Scientist: The target is an ArsR family transcriptional regulator from an unclassified Marinobacter: MKKEAPAATAKRLRKYITPRHRRLIVALLIGPLPRETADRVAGASNSPHYIRDLRDKFHLNIYTERVERIDRDGHSTRPGIYHLQADSRELAELLISSALPDWPTPDDDTRG
The starting nanobody, numbered sequentially, is: EVQLVESGGGLVQAGGSLRLSCVASGITLDDNMLAWYRQPPGNERDWVATIFEGFTQYADSVKGRFTVSRDNAKNTLYLQMNSLEPEDTATYYCWDVNNNIWGQGTLVTVSS

Folding the sequences together gives this model.
């Protein structure tokens, strides 16, 4: 079974990260992310489309927990709570790393 | 000219407290997603805390000891650090995720 290393995947895909993707990745790394919060984090966009991007384009393993509730108009809804799975934590961190100050890492010794 | 400037770092004995400040100029912090990260000596950067609107989240290693807050009147993000441990030794960075602006960091050294 082939598995691209997270660092190589991030290097290839990082250029496609937008500010909306960045905010969502940060929020997912923090903890469970309710759909309503994801909409606010993405900036009033349809966050399910961005979550789909993170899954399909950026290869992040994101589980959707379904929670039943009744909205203010009496309609039953099942809003999602998004969970970044542990096996995608490293990739998620690497995808946003180009937005962070350049500082040394224990494994990054490519100059020489 | 846009910048974030951290302050409040220093040397403290284990069990002590420090309050870090991150003052923004050239932008307003408003309800932006703001975060604290830290980089221990010789290690990768770690997420510490995030504040977004009325929502706060903390890394497990700092929960109950650290409190993130903001004062929009002073355009300042704070990190109150209590019950400090030697493992909290790091350079602490603030990050305005909306604008993708980082501070230059403030060093916290916790001696045993």
């Amino acid at each position: 079974m082939k598995k691209e290393a997270p660092a190589a995947t991030a290097k290839r895909l990082r250029k496609y990260i937008t500010p909306r993707h960045r905010r969502l990745i940060v929020a997912l790394l923090i903890g469970p992310l309710p759909r309503e919060t994801a909409d606010r984090v993405a900036g009033a966009s349809n966050s399910p489309h961005y979550i789909r991007d993170l899954r399909d384009k950026f290869h992040l393993n994101i589980y959707t927990e379904r929670v039943e509730r009744i909205d203010r108009d009496g309609h039953s809804t099942r809003p999602g709570i998004y969970h970044l799975q542990a096996d995608s934590r490293e990739l998620a961190e690497l995808l946003i790393s180009s937005a962070l100050p350049d500082w040394p890492t224990p494994d990054d010794d490519t100059r020489g | 000219e846009v910048q974030l400037v951290e302050s409040g770092g220093g040397l403290v004995q284990a069990g002590g407290s420090l309050r870090l400040s991150c003052v923004a100029s050239g932008i307003t912090l408003d309800d932006n997603m703001l975060a604290w990260y830290r980089q221990p000596p010789g290690n990768e950067r770690d997420w510490v805390a995030t504040i977004f609107e009325g929502f706060t989240q903390y890394a497990d290693s700092v929960k109950g000891r650290f409190t993130v807050s903001r004062d929009n009147a002073k355009n300042t993000l704070y990190l109150q650090m209590n019950s400090l441990e030697p493992e909290d030794t790091a350079t602490y960075y603030c990050w305005d995720v909306n604008n993708n602006i980082w501070g230059q960091g403030t060093l916290v050294t916790v001696s045993s």

Colleague: Every structure and change in binding discussed here is a computational prediction, not an experimental observation.

Scientist: What does M33F+N100Y do?

Colleague: By the model, it makes binding less likely. The binder's Met33, in CDR1, lies against the target's Arg23, Val26 and Val41, while Asn100, in CDR3, meets target Arg22. The variant has no reliable placement. Either ring might crowd the interface.

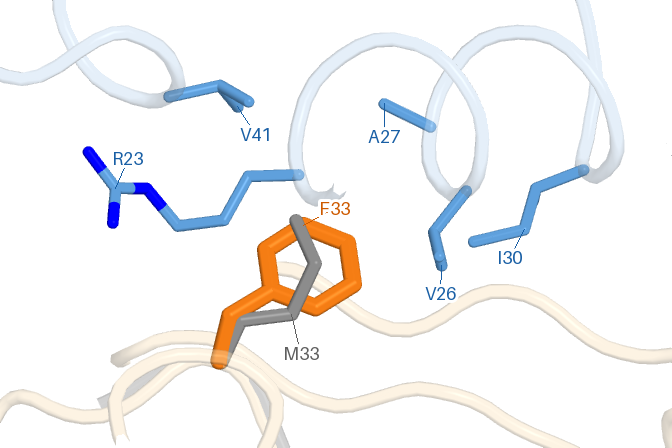
M33F overlaid on the earlier pose, with the old side chain gray, the new orange, and target residues including Arg23, Val26 and Val41 blue. Throughout, dashed lines are the polar contacts of just the one model drawn; the description keeps to bonds found in a majority of the models.

Scientist: And M33L+L34V, both in CDR1?

Colleague: This variant is also predicted to be less likely to bind, with no dependable pose. Branched leucine may fit the target's valines less well than flexible methionine. Leu34 has no steady target contact, but changing it could disturb the nanobody's core.

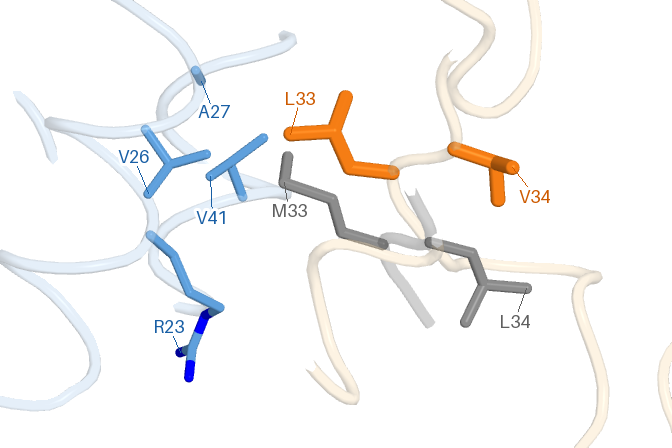
M33L+L34V near target Arg23, Val26, Ala27 and Val41.

Scientist: What about F52Y, in CDR2?

Colleague: The modelled likelihood of binding is about the same. Tyrosine keeps phenylalanine's contacts with target Arg40 and Val41 and adds a hydrogen bond to Arg40's backbone, without evident benefit. The starting sequence remains the working design.

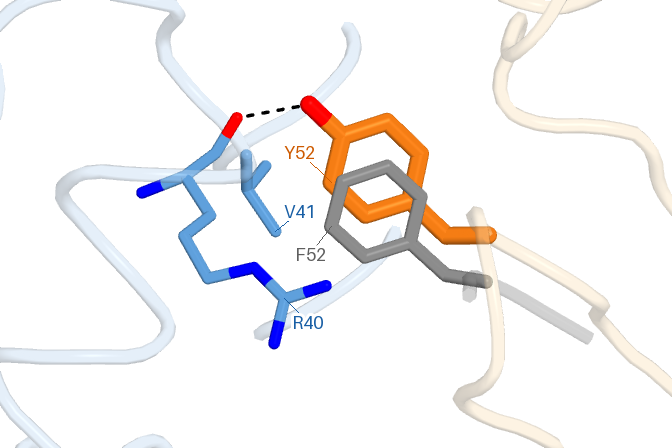
F52Y beside target Arg40 and Val41.

Scientist: How does F55T, in the same loop, fare?

Colleague: It is more likely to bind, by the model, and becomes the working design. The pose shifts, but neither side chain steadily touches the target, so contacts at this position don't explain the gain.

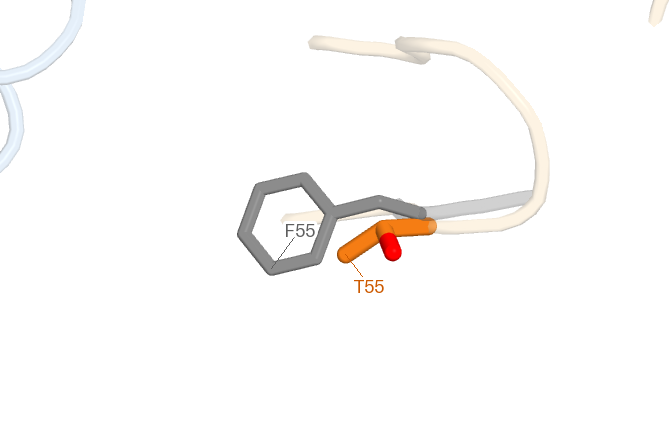
F55T, with the old binder overlaid on the new pose and no target residue close enough to draw.

Scientist: What happens with T50K+N100T?

Colleague: Binding becomes far less likely in the model, which cannot place the variant reliably. Thr50, in CDR2, rests against target Ile30, a hydrophobic neighbor that probably suits a long, charged lysine poorly. Replacing Asn100 beside target Arg22 may also contribute.

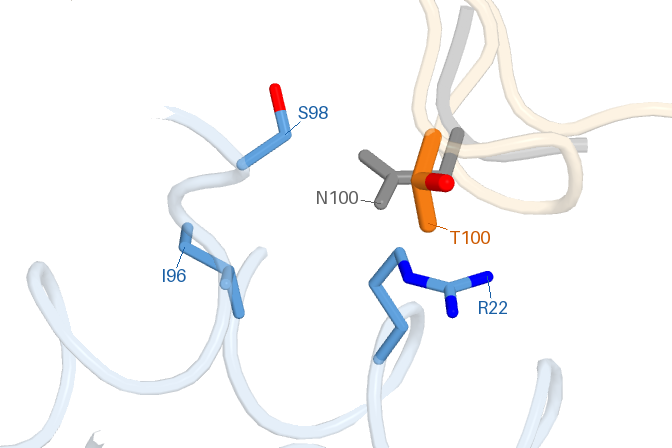
N100T overlaid on the earlier pose near target Arg22, Ile96 and Ser98.

Scientist: And E53R+N98E?

Colleague: The model rates it far less likely to bind and finds no convincing pose. Glu53, in CDR2, initially forms a salt bridge with target Arg40 but only grazes it in the working design. Arginine there could be repelled. Asn98, in CDR3, touches target Arg23 and hydrogen-bonds through its backbone to Arg22, an arrangement the longer glutamate might upset.

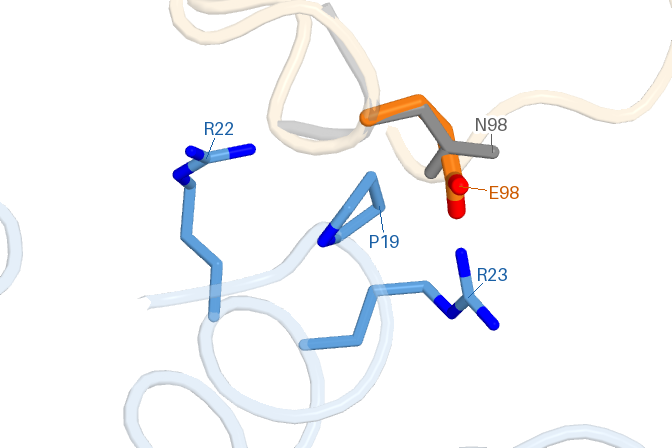
N98E overlaid on the earlier pose near target Pro19, Arg22 and Arg23.

Scientist: What does W95Y do in CDR3?

Colleague: It leaves the predicted chance of binding essentially unchanged, so we keep tryptophan. Trp95 nestles against target Arg22, Val26 and Ile96, whereas tyrosine only brushes them in a shifted pose. A smaller aromatic ring seems tolerable.

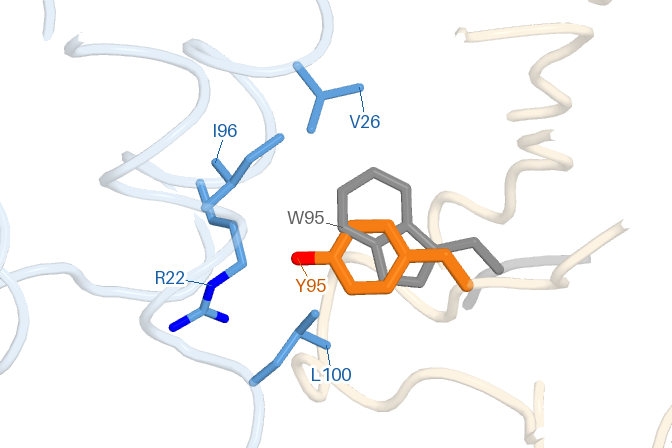
W95Y among target Arg22, Val26, Ile96 and Leu100.

Scientist: And T50D+W95I?

Colleague: That pair is far less likely to bind, by the model, and yields no trustworthy pose. Aspartate would put a charge against target Ile30, and isoleucine removes the broad ring beside Val26 and Ile96. Either could be responsible.

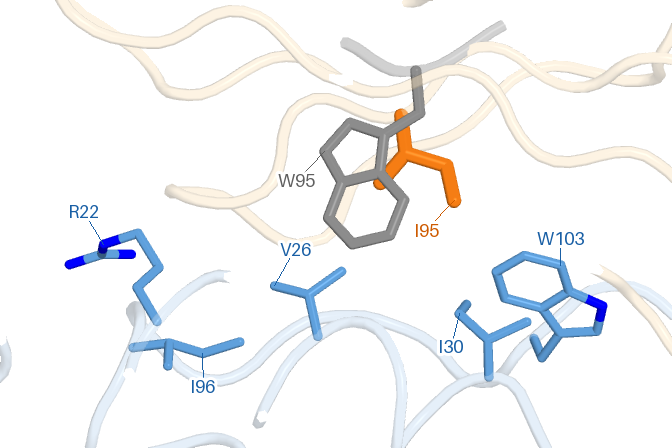
W95I near target Arg22, Val26, Ile30, Ile96 and Trp103.

Scientist: What about N100H?

Colleague: The model makes it less likely to bind. Histidine touches target Arg22 just as asparagine does, though the pose moves. The contacts offer no clear explanation.

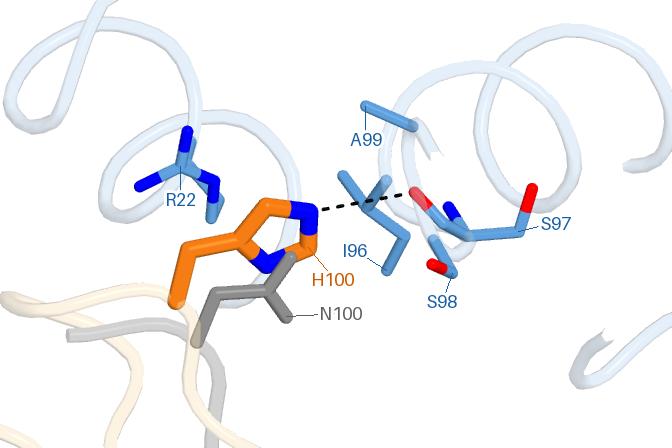
N100H near target Arg22 and the Ile96 to Ala99 stretch.

Scientist: How does F52Y+V97T do?

Colleague: It is predicted to be far less likely to bind, with no settled pose. Val97, in CDR3, fits against target Arg22, Arg23 and Val26, and its backbone hydrogen-bonds to Arg22. Since F52Y alone is neutral before the F55T change, I suspect threonine's hydroxyl in this snug spot, but V97T isn't isolated.

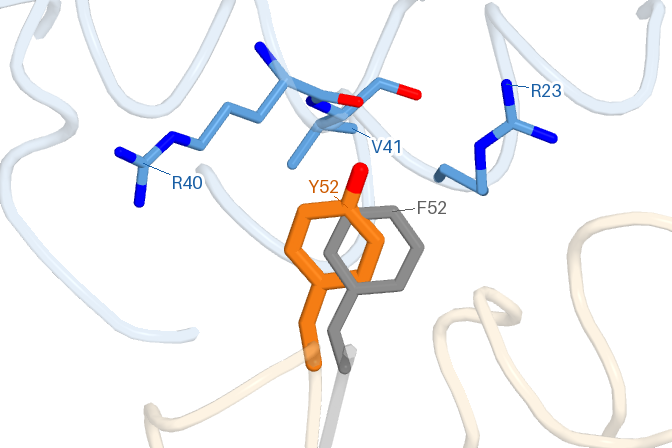
F52Y near target Arg23, Arg40 and Val41.

Scientist: And G54D+N98D?

Colleague: This one is more likely to bind, according to the model, and becomes the working design. Asp98 keeps asparagine's contacts and adds a salt bridge to target Arg23, supplying a complementary charge at nearly the same size. That is a plausible cause, though G54D comes with it in CDR2, where neither residue steadily contacts the target.

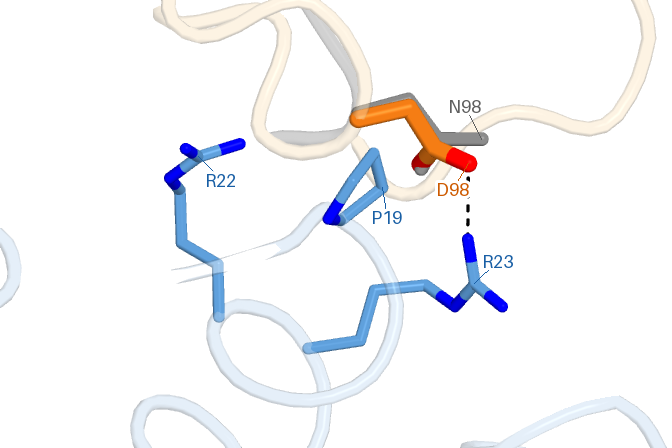
N98D beside target Pro19, Arg22 and Arg23.

Scientist: What does F52Y do on this background?

Colleague: Here the model finds binding less likely. Phe52 reaches target Arg23, Arg40 and Val41, while tyrosine retains only Val41. Those lost contacts may account for the drop.

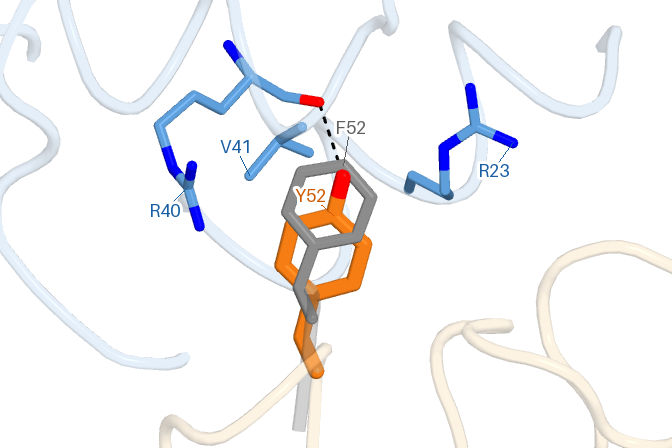
F52Y with target Arg23, Arg40 and Val41.

Scientist: What about T55Y+N100D?

Colleague: By the model it is more likely to bind, so both mutations join the working design. Tyr55 reaches target Thr37, where threonine had no steady partner. Asp100 stays against target Arg22, whose charge should suit it, and gains a hydrogen bond to Ser97.

The pose shifts too. Binder Trp95 trades Arg22 for Ser97, Asp98 reaches Pro19, framework Trp102 hydrogen-bonds to Ser97, and Phe52 loses Arg40. Neither mutation can take sole credit.

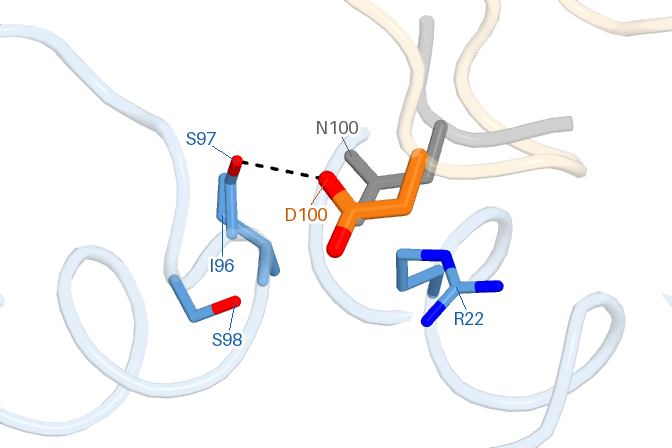
N100D near target Arg22, Ile96, Ser97 and Ser98.

Scientist: And V97P?

Colleague: Predicted binding is far less likely, and no credible pose emerges. Proline constrains the backbone and replaces valine's branched shape, so it probably disrupts both the backbone hydrogen bond to target Arg22 and the fit against Arg23 and Val26.

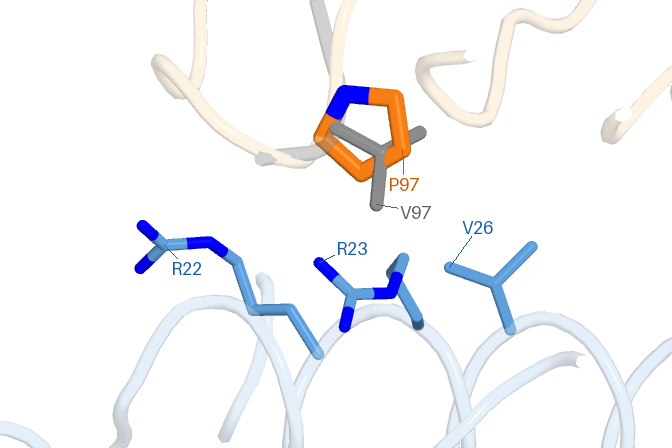
V97P beside target Arg22, Arg23 and Val26.

Scientist: How does F52G+D100E fare?

Colleague: It is far less likely to bind, by the model. Glycine gives up the ring's contacts with target Arg23 and Val41. Glu100 forms a salt bridge to Arg22, hydrogen-bonds to Ser98 and touches Ala99, but it loses Ser97, as do binder Trp95 and Trp102. Asp98 also leaves Pro19. The new salt bridge apparently cannot offset these losses.

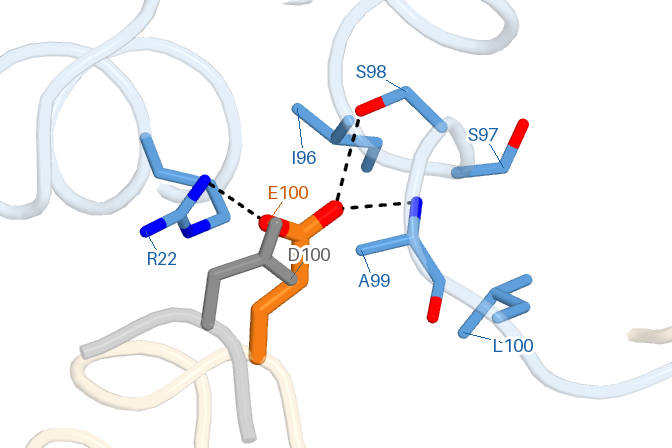
D100E near target Arg22 and the Ile96 to Leu100 stretch.

Scientist: What happens with D98N+D100N?

Colleague: Restoring both asparagines makes binding less likely in the model. Position 98 loses the salt bridge to target Arg23 and its contact with Pro19. Position 100, Trp95 and Trp102 all lose Ser97, although Trp102 picks up target Trp103. Since Asp54 and Tyr55 remain, this supports the two CDR3 aspartates as a pair.

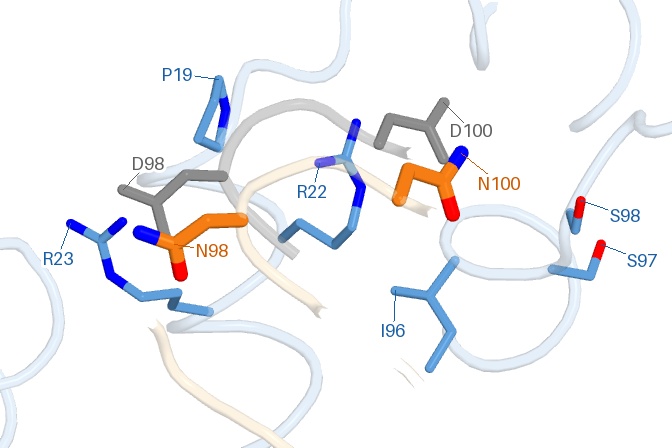
D98N+D100N near target Pro19, Arg22, Arg23 and Ser97.

Scientist: And F52Y on the current working design?

Colleague: The model finds it about as likely to bind, so phenylalanine stays. Tyrosine keeps target Arg23 and Val41 and adds Arg40. Its effect seems to depend on background, but the hydroxyl brings no predicted gain on any of them.

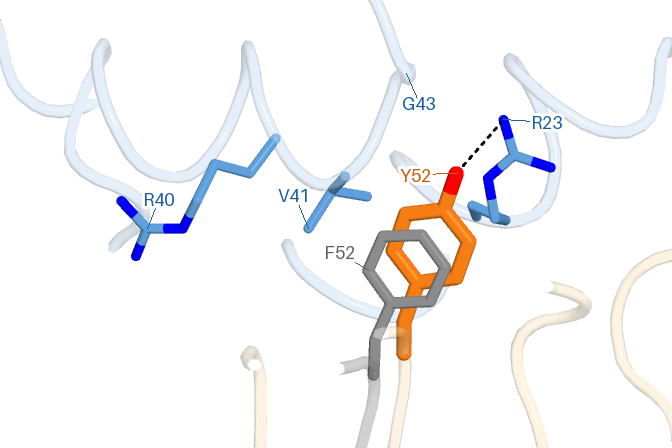
F52Y near target Arg23, Arg40, Val41 and Gly43.

Scientist: What about D98Y?

Colleague: That variant is far less likely to bind, by the model, and has no reliable placement. Tyrosine removes the charge that pairs with target Arg23, and its bulk may crowd Pro19 and Arg22.

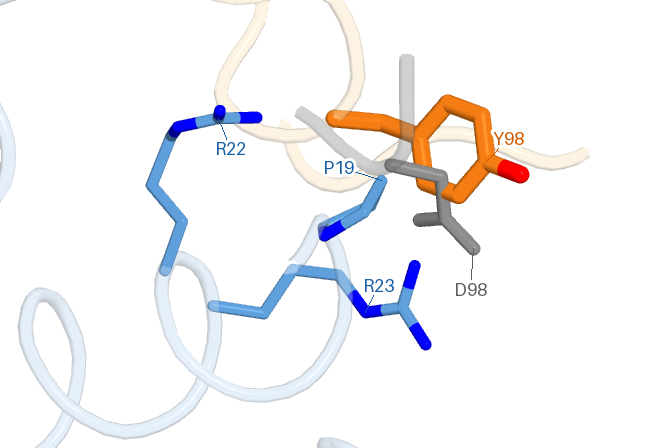
D98Y beside target Pro19, Arg22 and Arg23.

Scientist: Which design comes out best overall?

Colleague: The working design, carrying G54D+F55Y+N98D+N100D relative to the start. By the model it is far more likely to bind than the original, though its predicted interface is only moderately confident. Its sequence is: EVQLVESGGGLVQAGGSLRLSCVASGITLDDNMLAWYRQPPGNERDWVATIFEDYTQYADSVKGRFTVSRDNAKNTLYLQMNSLEPEDTATYYCWDVDNDIWGQGTLVTVSS

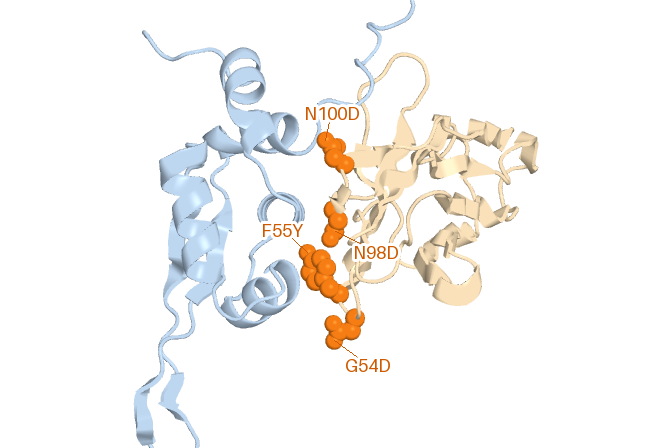
The final complex, with the target pale blue, the binder pale orange and side chains that differ from the start as orange spheres.

Scientist: So what does this target want from a binder?

Colleague: The predictions favor short acidic side chains at binder positions 98 and 100, facing target Arg23, Arg22 and Ser97. Between them, Val97 supplies a compact nonpolar fit and a backbone hydrogen bond.

They also favor keeping the surrounding hydrophobic contacts: Met33 and Phe52 at target Val41, an aromatic residue at 95 by Val26 and Ile96, and Trp47 and Thr50 at Ile30. Tyr55 reaches Thr37, and Trp102 meets the loop from Ser97 to Leu100.

The predictions argue against proline at 97, tyrosine at 98 and histidine at 100. Charges at 50, arginine at 53, threonine at 97, glycine at 52 and replacements for Met33 also look unfavorable, though that evidence comes only from paired mutations.